Target, a bacterial death-on-curing family toxin from a type II toxin-antitoxin system: MNAEQPEFLFREILDVLQERSLHLFGGLRGVRDDGLIHSALASAENALFYGGGDLFDVAAAYAFHLAQAQAFFDGNKRTAVAAMLVFLEGNGVHVSNTHDDAIYDAIIAFAERRMGKAELAAFLRQSAGQM

Starting nanobody, numbered sequentially along the chain: QVQLQESGGGLVQAGGSLRLSCAASGTIDLILYMGWYRQAPGKEREFVAAINLLGRTNYADSVKGRFTISRDNAKNTVYLQMNSLKPEDTAVYYCAVRLLIFRDLSVEEYWGQGTQVTVSS

The predicted pose of the binder on its target:
Amino acid sequence: MNAEQPEFLFREILDVLQERSLHLFGGLRGVRDDGLIHSALASAENALFYGGGDLFDVAAAYAFHLAQAQAFFDGNKRTAVAAMLVFLEGNGVHVSNTHDDAIYDAIIAFAERRMGKAELAAFLRQSAGQM
Amino acid sequence: QVQLQESGGGLVQAGGSLRLSCAASGTIDLILYMGWYRQAPGKEREFVAAINLLGRTNYADSVKGRFTISRDNAKNTVYLQMNSLKPEDTAVYYCAVRLLIFRDLSVEEYWGQGTQVTVSS
Repeated sequence: MNAEQPEFLFREILDVLQERSLHLFGGLRGVRDDGLIHSALASAENALFYGGGDLFDVAAAYAFHLAQAQAFFDGNKRTAVAAMLVFLEGNGVHVSNTHDDAIYDAIIAFAERRMGKAELAAFLRQSAGQM
Repeated sequence: QVQLQESGGGLVQAGGSLRLSCAASGTIDLILYMGWYRQAPGKEREFVAAINLLGRTNYADSVKGRFTISRDNAKNTVYLQMNSLKPEDTAVYYCAVRLLIFRDLSVEEYWGQGTQVTVSS
């Protein structure tokens, strides 16, 4: 049996994630530009296929591109972080029990261009490897 | 707070079937993973089967072809259909859930209290 490629995020799950984020924090539901969402999803998959990356590179790419795209009216950053976590957990990578909003702070650094995708991937590997 | 309620355990003769259920209740944002583990007396807890939010199922080699995991998202419930049971399947079966907490974007893990499955020859 050949190893299967990872389970990538499907478009509809992002709406679920935005709705849950907005339920807690408020804001305007909906999508400003659906093409930007599709581009972000494709960019994340390409981290695997063209960059020689691993699951952490794909996860970081999801977070980075979704947060940068600003494709939703509200909830973009939290949706991006949630998507990253859903991808990792859905592929058997447990990056659990991060405290003090460390993952969220890393995503803010991405959005402010203080950290690149590779640096986020390295952070995620370290977080998953800390037993 | 999340609570897990397992049911469906019991005593069954070898070759028989049981269906375990695990219902999650309480404040539930998003269930990422629901799975079953088991622990026989004197042994370490071992993985049995799991299903995740993206639809992937995984099984321990010892149960493949005999056990089937499924979920009902509307009820936040996972099921384990156990067919062709063997005495070696005798154990306490535990439900485990991994939950995304949107308030702090963390993943938390919850365990049930367990349900006894006893397979007699």

All structures and effects on binding described here came from computation, and none was measured.

## Candidate 1

The nanobody received L to V at position 53 (CDR2) and F to L at position 102 (CDR3). L53 had rested against target I13 and V86. F102 had covered target L17, R20, S21, L24 and A82, with a backbone hydrogen bond to R78.

The pair was predicted to strengthen binding, and this design became the incumbent. V53 only grazed the target, while L102 kept the R20 contact and the hydrogen bond. Nanobody R103 gained contact with target F25. Smaller side chains may have let the loops settle differently, but neither mutation could be credited alone.

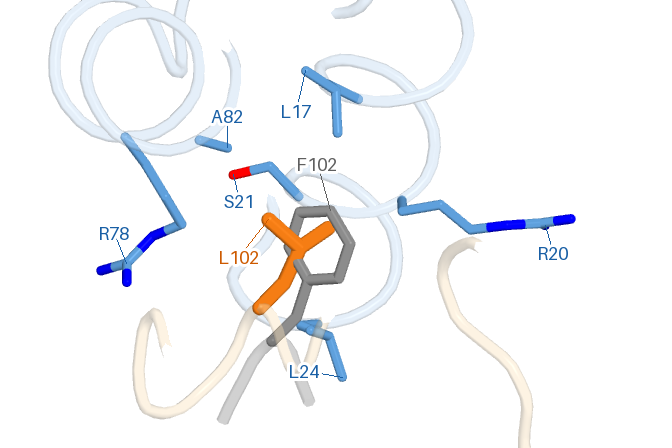
F to L at position 102, with the old side chain gray, the new one orange, and target L17, R20, S21, L24, R78 and A82 blue. Here and below, any dashes link polar atoms that lie close in one sampled model; the discussion ignores those that don't recur across predictions.

## Candidate 2

S to T at position 106 altered a CDR3 residue that had brushed target N97 and D100.

Predicted binding was essentially unchanged, and the incumbent stayed. T106 lightly touched target T98, so the added methyl group apparently found little to bury.

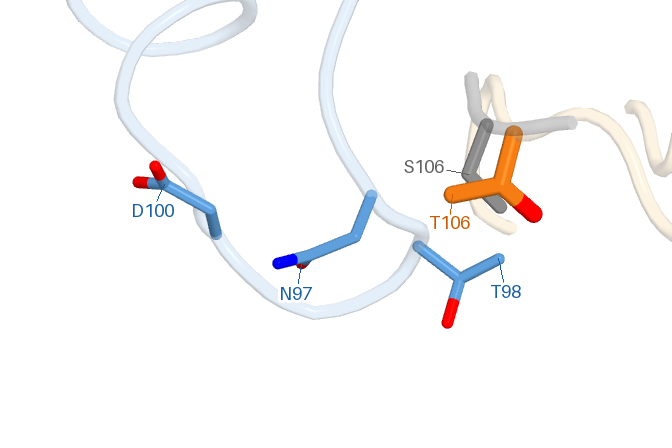
S to T at position 106, with target N97, T98 and D100.

## Candidate 3

This candidate combined V to L at position 53 with N to E at position 58, both in CDR2. V53 had skimmed target F10, I13, V86 and G90, and N58 had made no lasting contact.

Together they were predicted to weaken binding and were dropped. L53 leaned on target I13, while E58 remained unengaged. Either the bulkier leucine or the added negative charge could have been responsible.

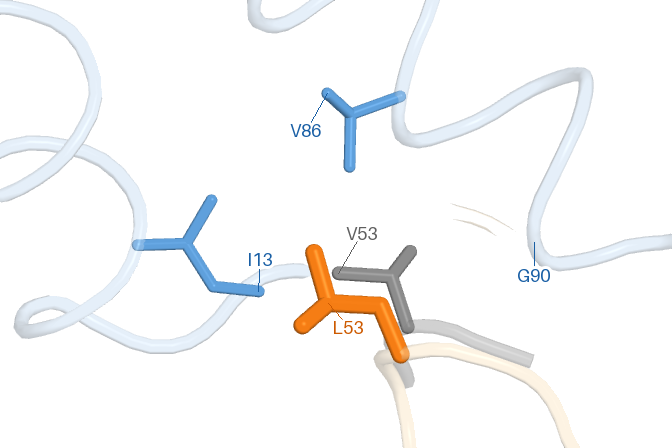
V to L at position 53, with target I13, V86 and G90.

## Candidate 4

L to E at position 54 replaced a CDR2 leucine lying against target E7, L9 and G90.

The model predicted weaker binding, so leucine stayed. E54 touched target F10 instead, and nanobody N52 lost its hydrogen bond to the target's G90 backbone. A carboxylate was probably ill suited to a largely nonpolar patch bordered by the acidic E7.

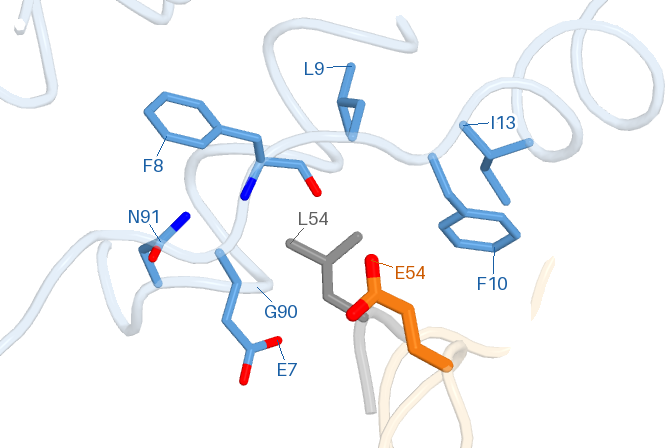
L to E at position 54, with target E7, F8, L9, F10, I13, G90 and N91.

## Candidate 5

The mutation was L to P at position 102, where leucine had contacted target R20 and made a backbone hydrogen bond to R78.

It was predicted to weaken binding greatly and was discarded. P102 kept both interactions and added target L24, so its own contacts did not explain the loss. Proline restricts the backbone and may have strained CDR3, where nanobody L105 lost contact with target A82.

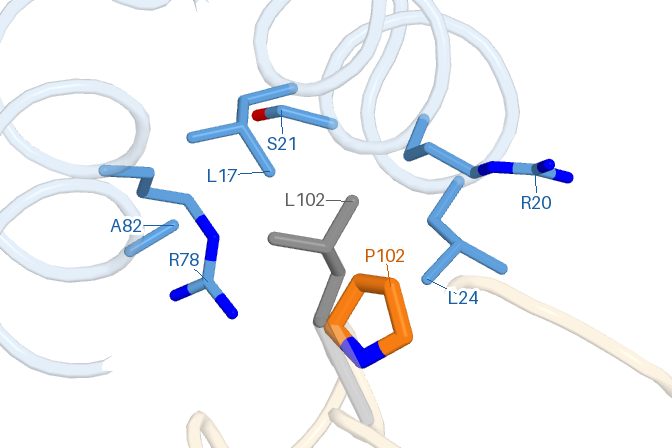
L to P at position 102, with target L17, R20, S21, L24, R78 and A82.

## Candidate 6

R to M at position 103 removed the charge from a CDR3 residue resting on target F25.

The incumbent remained, as predicted binding hardly moved. M103 lay against the same ring, suggesting that this contact relied on a long aliphatic chain more than on charge.

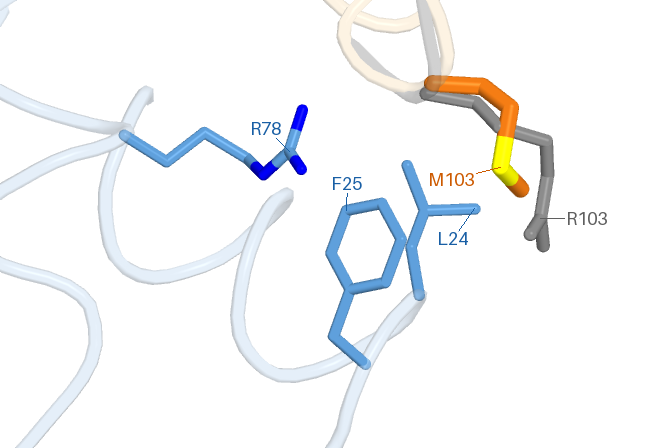
R to M at position 103, with target L24, F25 and R78.

## Candidate 7

In CDR1, I to V at position 28 shortened a residue in marginal contact with target R20.

No real change in binding was predicted, and isoleucine was kept. V28 was equally peripheral, so the missing carbon probably had contributed little.

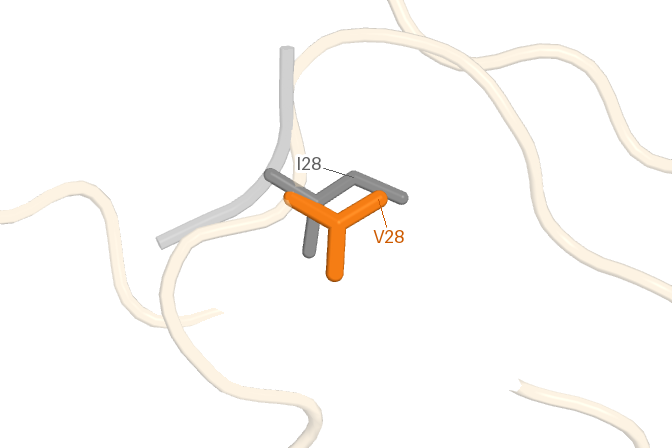
I to V at position 28, with no target residue near enough to draw.

## Candidate 8

L to F at position 54 exchanged the leucine that sat against target E7, L9 and G90.

This mutation was predicted to strengthen binding and entered the incumbent. F54 kept those contacts and extended to target F8, F10 and I13. The broad ring likely covered this hydrophobic patch more fully than leucine, consistent with the poor predicted result for charged glutamate.

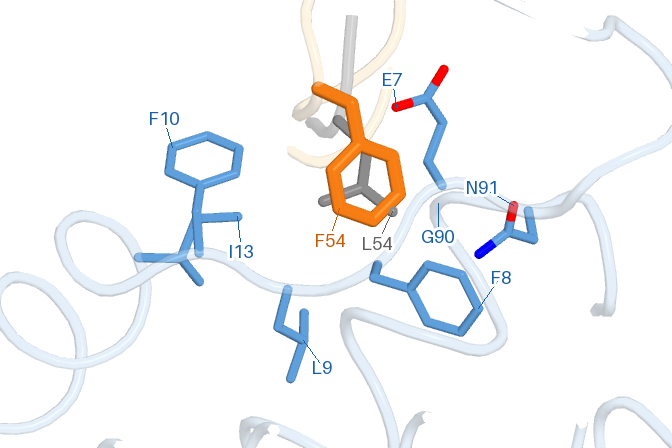
L to F at position 54, with target E7, F8, L9, F10, I13, G90 and N91.

## Candidate 9

CDR1 received L to F at position 30 and L to I at position 32. Both leucines had touched target V86, and L32 had also met E89.

Binding was predicted to stay about level, and neither mutation was retained. F30 reached further, to target I13, V16 and L17, while I32 kept leucine's partners. Nanobody L102 lost its packing against target R78, which may have offset the added coverage.

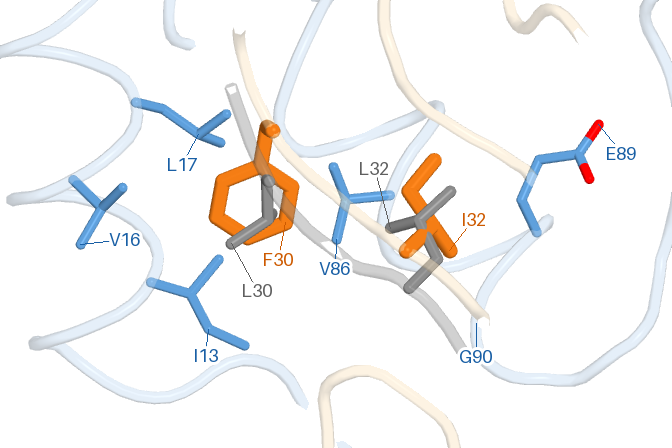
L to F at position 30 and L to I at position 32, with target I13, V16, L17, V86, E89 and G90.

## Candidate 10

L to Y at position 30 was tried alone, replacing the leucine next to target V86.

The prediction showed no clear difference in binding, leaving the incumbent in place. Y30 added target V16 and L17, but nanobody F54 lost target F10, and L102 loosened from target S21 and R78. As with phenylalanine, the ring seemed to trade contacts elsewhere for its own.

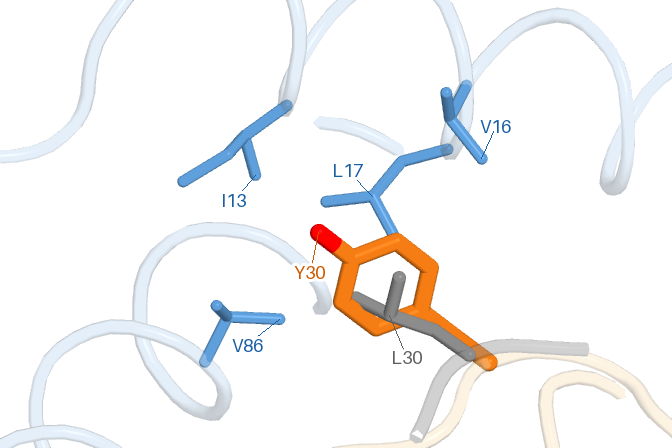
L to Y at position 30, with target I13, V16, L17 and V86.

## Candidate 11

D to F at position 29 (CDR1) accompanied L to F at position 102. D29 had formed a salt bridge with target R20. In the current incumbent's model, L102 had nestled against target R20, S21, L24 and R78.

The combination was predicted to weaken binding and was rejected. F29 only brushed R20, while F102 lost R20 but kept the other contacts. The broken salt bridge was a plausible cause, though it was not tested separately.

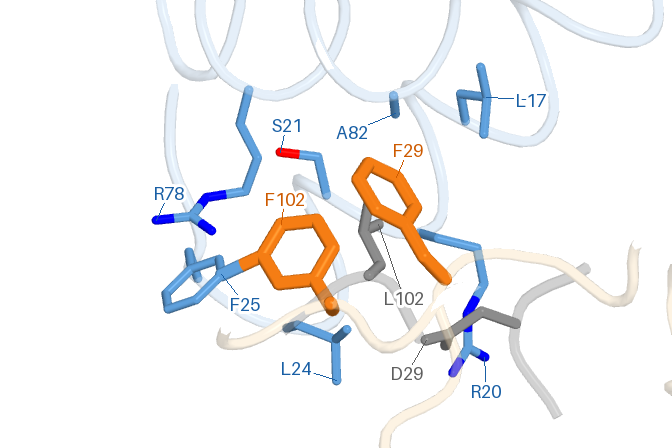
L to F at position 102 and D to F at position 29, with target L17, R20, S21, L24, F25, R78 and A82.

## Candidate 12

D to T at position 104 changed a CDR3 residue with no consistent target partner.

Predicted binding held steady, and aspartate stayed. T104 found no partner either, suggesting that this position lay outside the working interface.

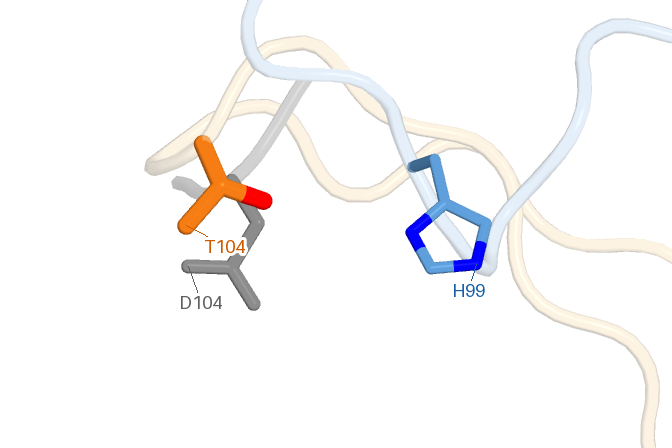
D to T at position 104, with target H99.

## Candidate 13

L to F at position 32 was paired with L to F at position 102. L32 had contacted target V86 and E89, and L102 target R20, S21, L24 and R78.

These were predicted to leave binding much as it was, and both leucines remained. F32 added target L85. F102 spread to target L17, F25 and A82, while nanobody R103 lost F25, so coverage may partly have changed hands. With D29 intact, this neutral result pointed tentatively to position 29 as the problem in candidate 11.

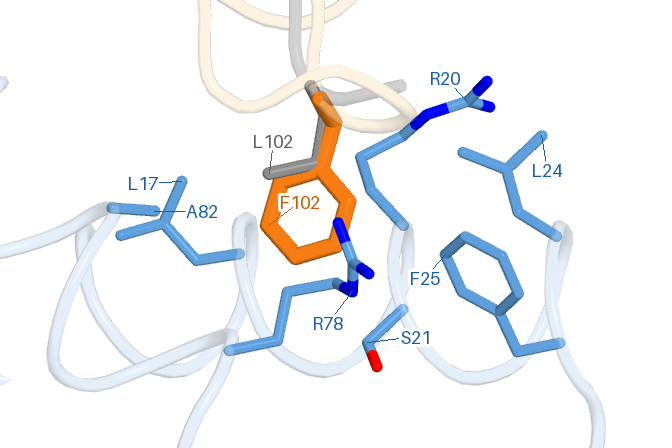
L to F at position 102, with target L17, R20, S21, L24, F25, R78 and A82.

## Candidate 14

The mutations were T to I at position 27 (CDR1) and L to K at position 100 (CDR3). T27 had grazed target R20, and L100 had sat loosely near target L17, A82, L85 and V86.

Neither was adopted, since predicted binding was about the same. I27 stayed marginal, while K100 lay along L85 and V86, perhaps using the hydrocarbon part of its side chain as leucine's substitute.

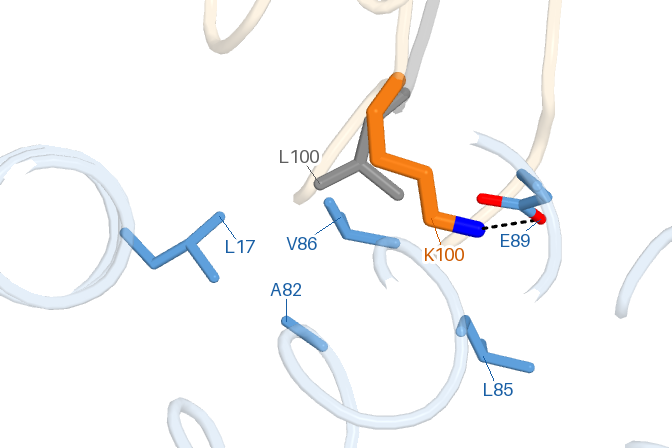
L to K at position 100, with target L17, A82, L85, V86 and E89.

## Candidate 15

D to E at position 29 came with V to P at position 53. D29 had been salt-bridged to target R20, and V53 had lightly touched target I13, V86 and G90.

A large weakening of binding was predicted, and the incumbent stood. Despite keeping the charge, E29 lost the salt bridge, instead making a backbone hydrogen bond to R20 and touching target L24. P53 pressed against G90. Glutamate's extra length, a proline-distorted CDR2, or both could have accounted for the loss.

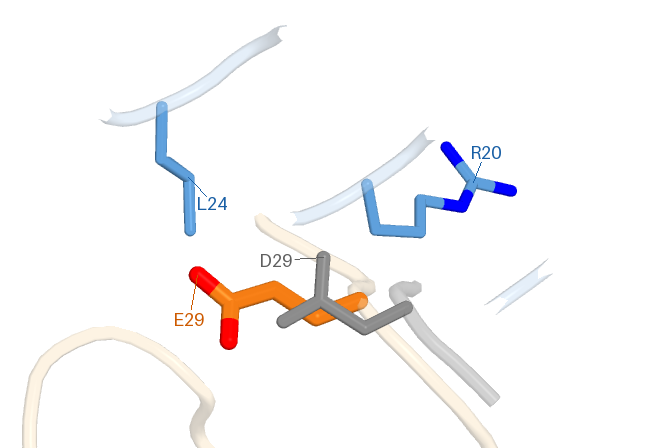
D to E at position 29, with target R20 and L24.

## Final design and target preferences

The best design was candidate 8, carrying V53, F54 and L102: QVQLQESGGGLVQAGGSLRLSCAASGTIDLILYMGWYRQAPGKEREFVAAINVFGRTNYADSVKGRFTISRDNAKNTVYLQMNSLKPEDTAVYYCAVRLLILRDLSVEEYWGQGTQVTVSS

It was predicted to bind far more strongly than the starting nanobody, with moderate confidence in the modelled interface.

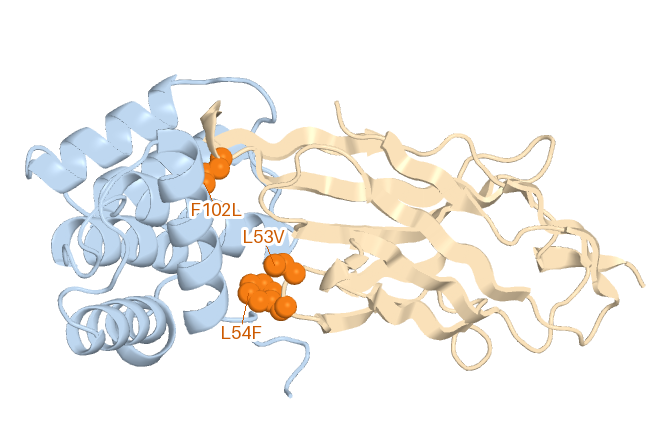
The final complex, with the target pale blue, the nanobody pale orange, and side chains differing from the start as orange spheres.

The predictions favored a large hydrophobic ring at nanobody position 54, covering target E7 through F10, I13 and G90. They also favored leucine at 102 against target R20, S21, L24 and R78, although phenylalanine appeared tolerable. Valine at 53 and aspartate at 29, paired with target R20, were preferred, but only on evidence from combined mutations.

Nonpolar nanobody residues at 30, 32 and 105 covered the target helix bearing V81, A82 and V86, and a long side chain at 103 met target F25. Nanobody R56 and R98 formed salt bridges with target E7 and E89, and N52 bonded to the target's G90 backbone, though these three were never varied.

The predictions argued against glutamate at 54 and proline at 102 and, less certainly, against proline at 53 or losing the salt bridge at 29. Larger rings at 30 and 32, and the mutations tried at peripheral positions 27, 28, 104 and 106, offered no clear predicted gain.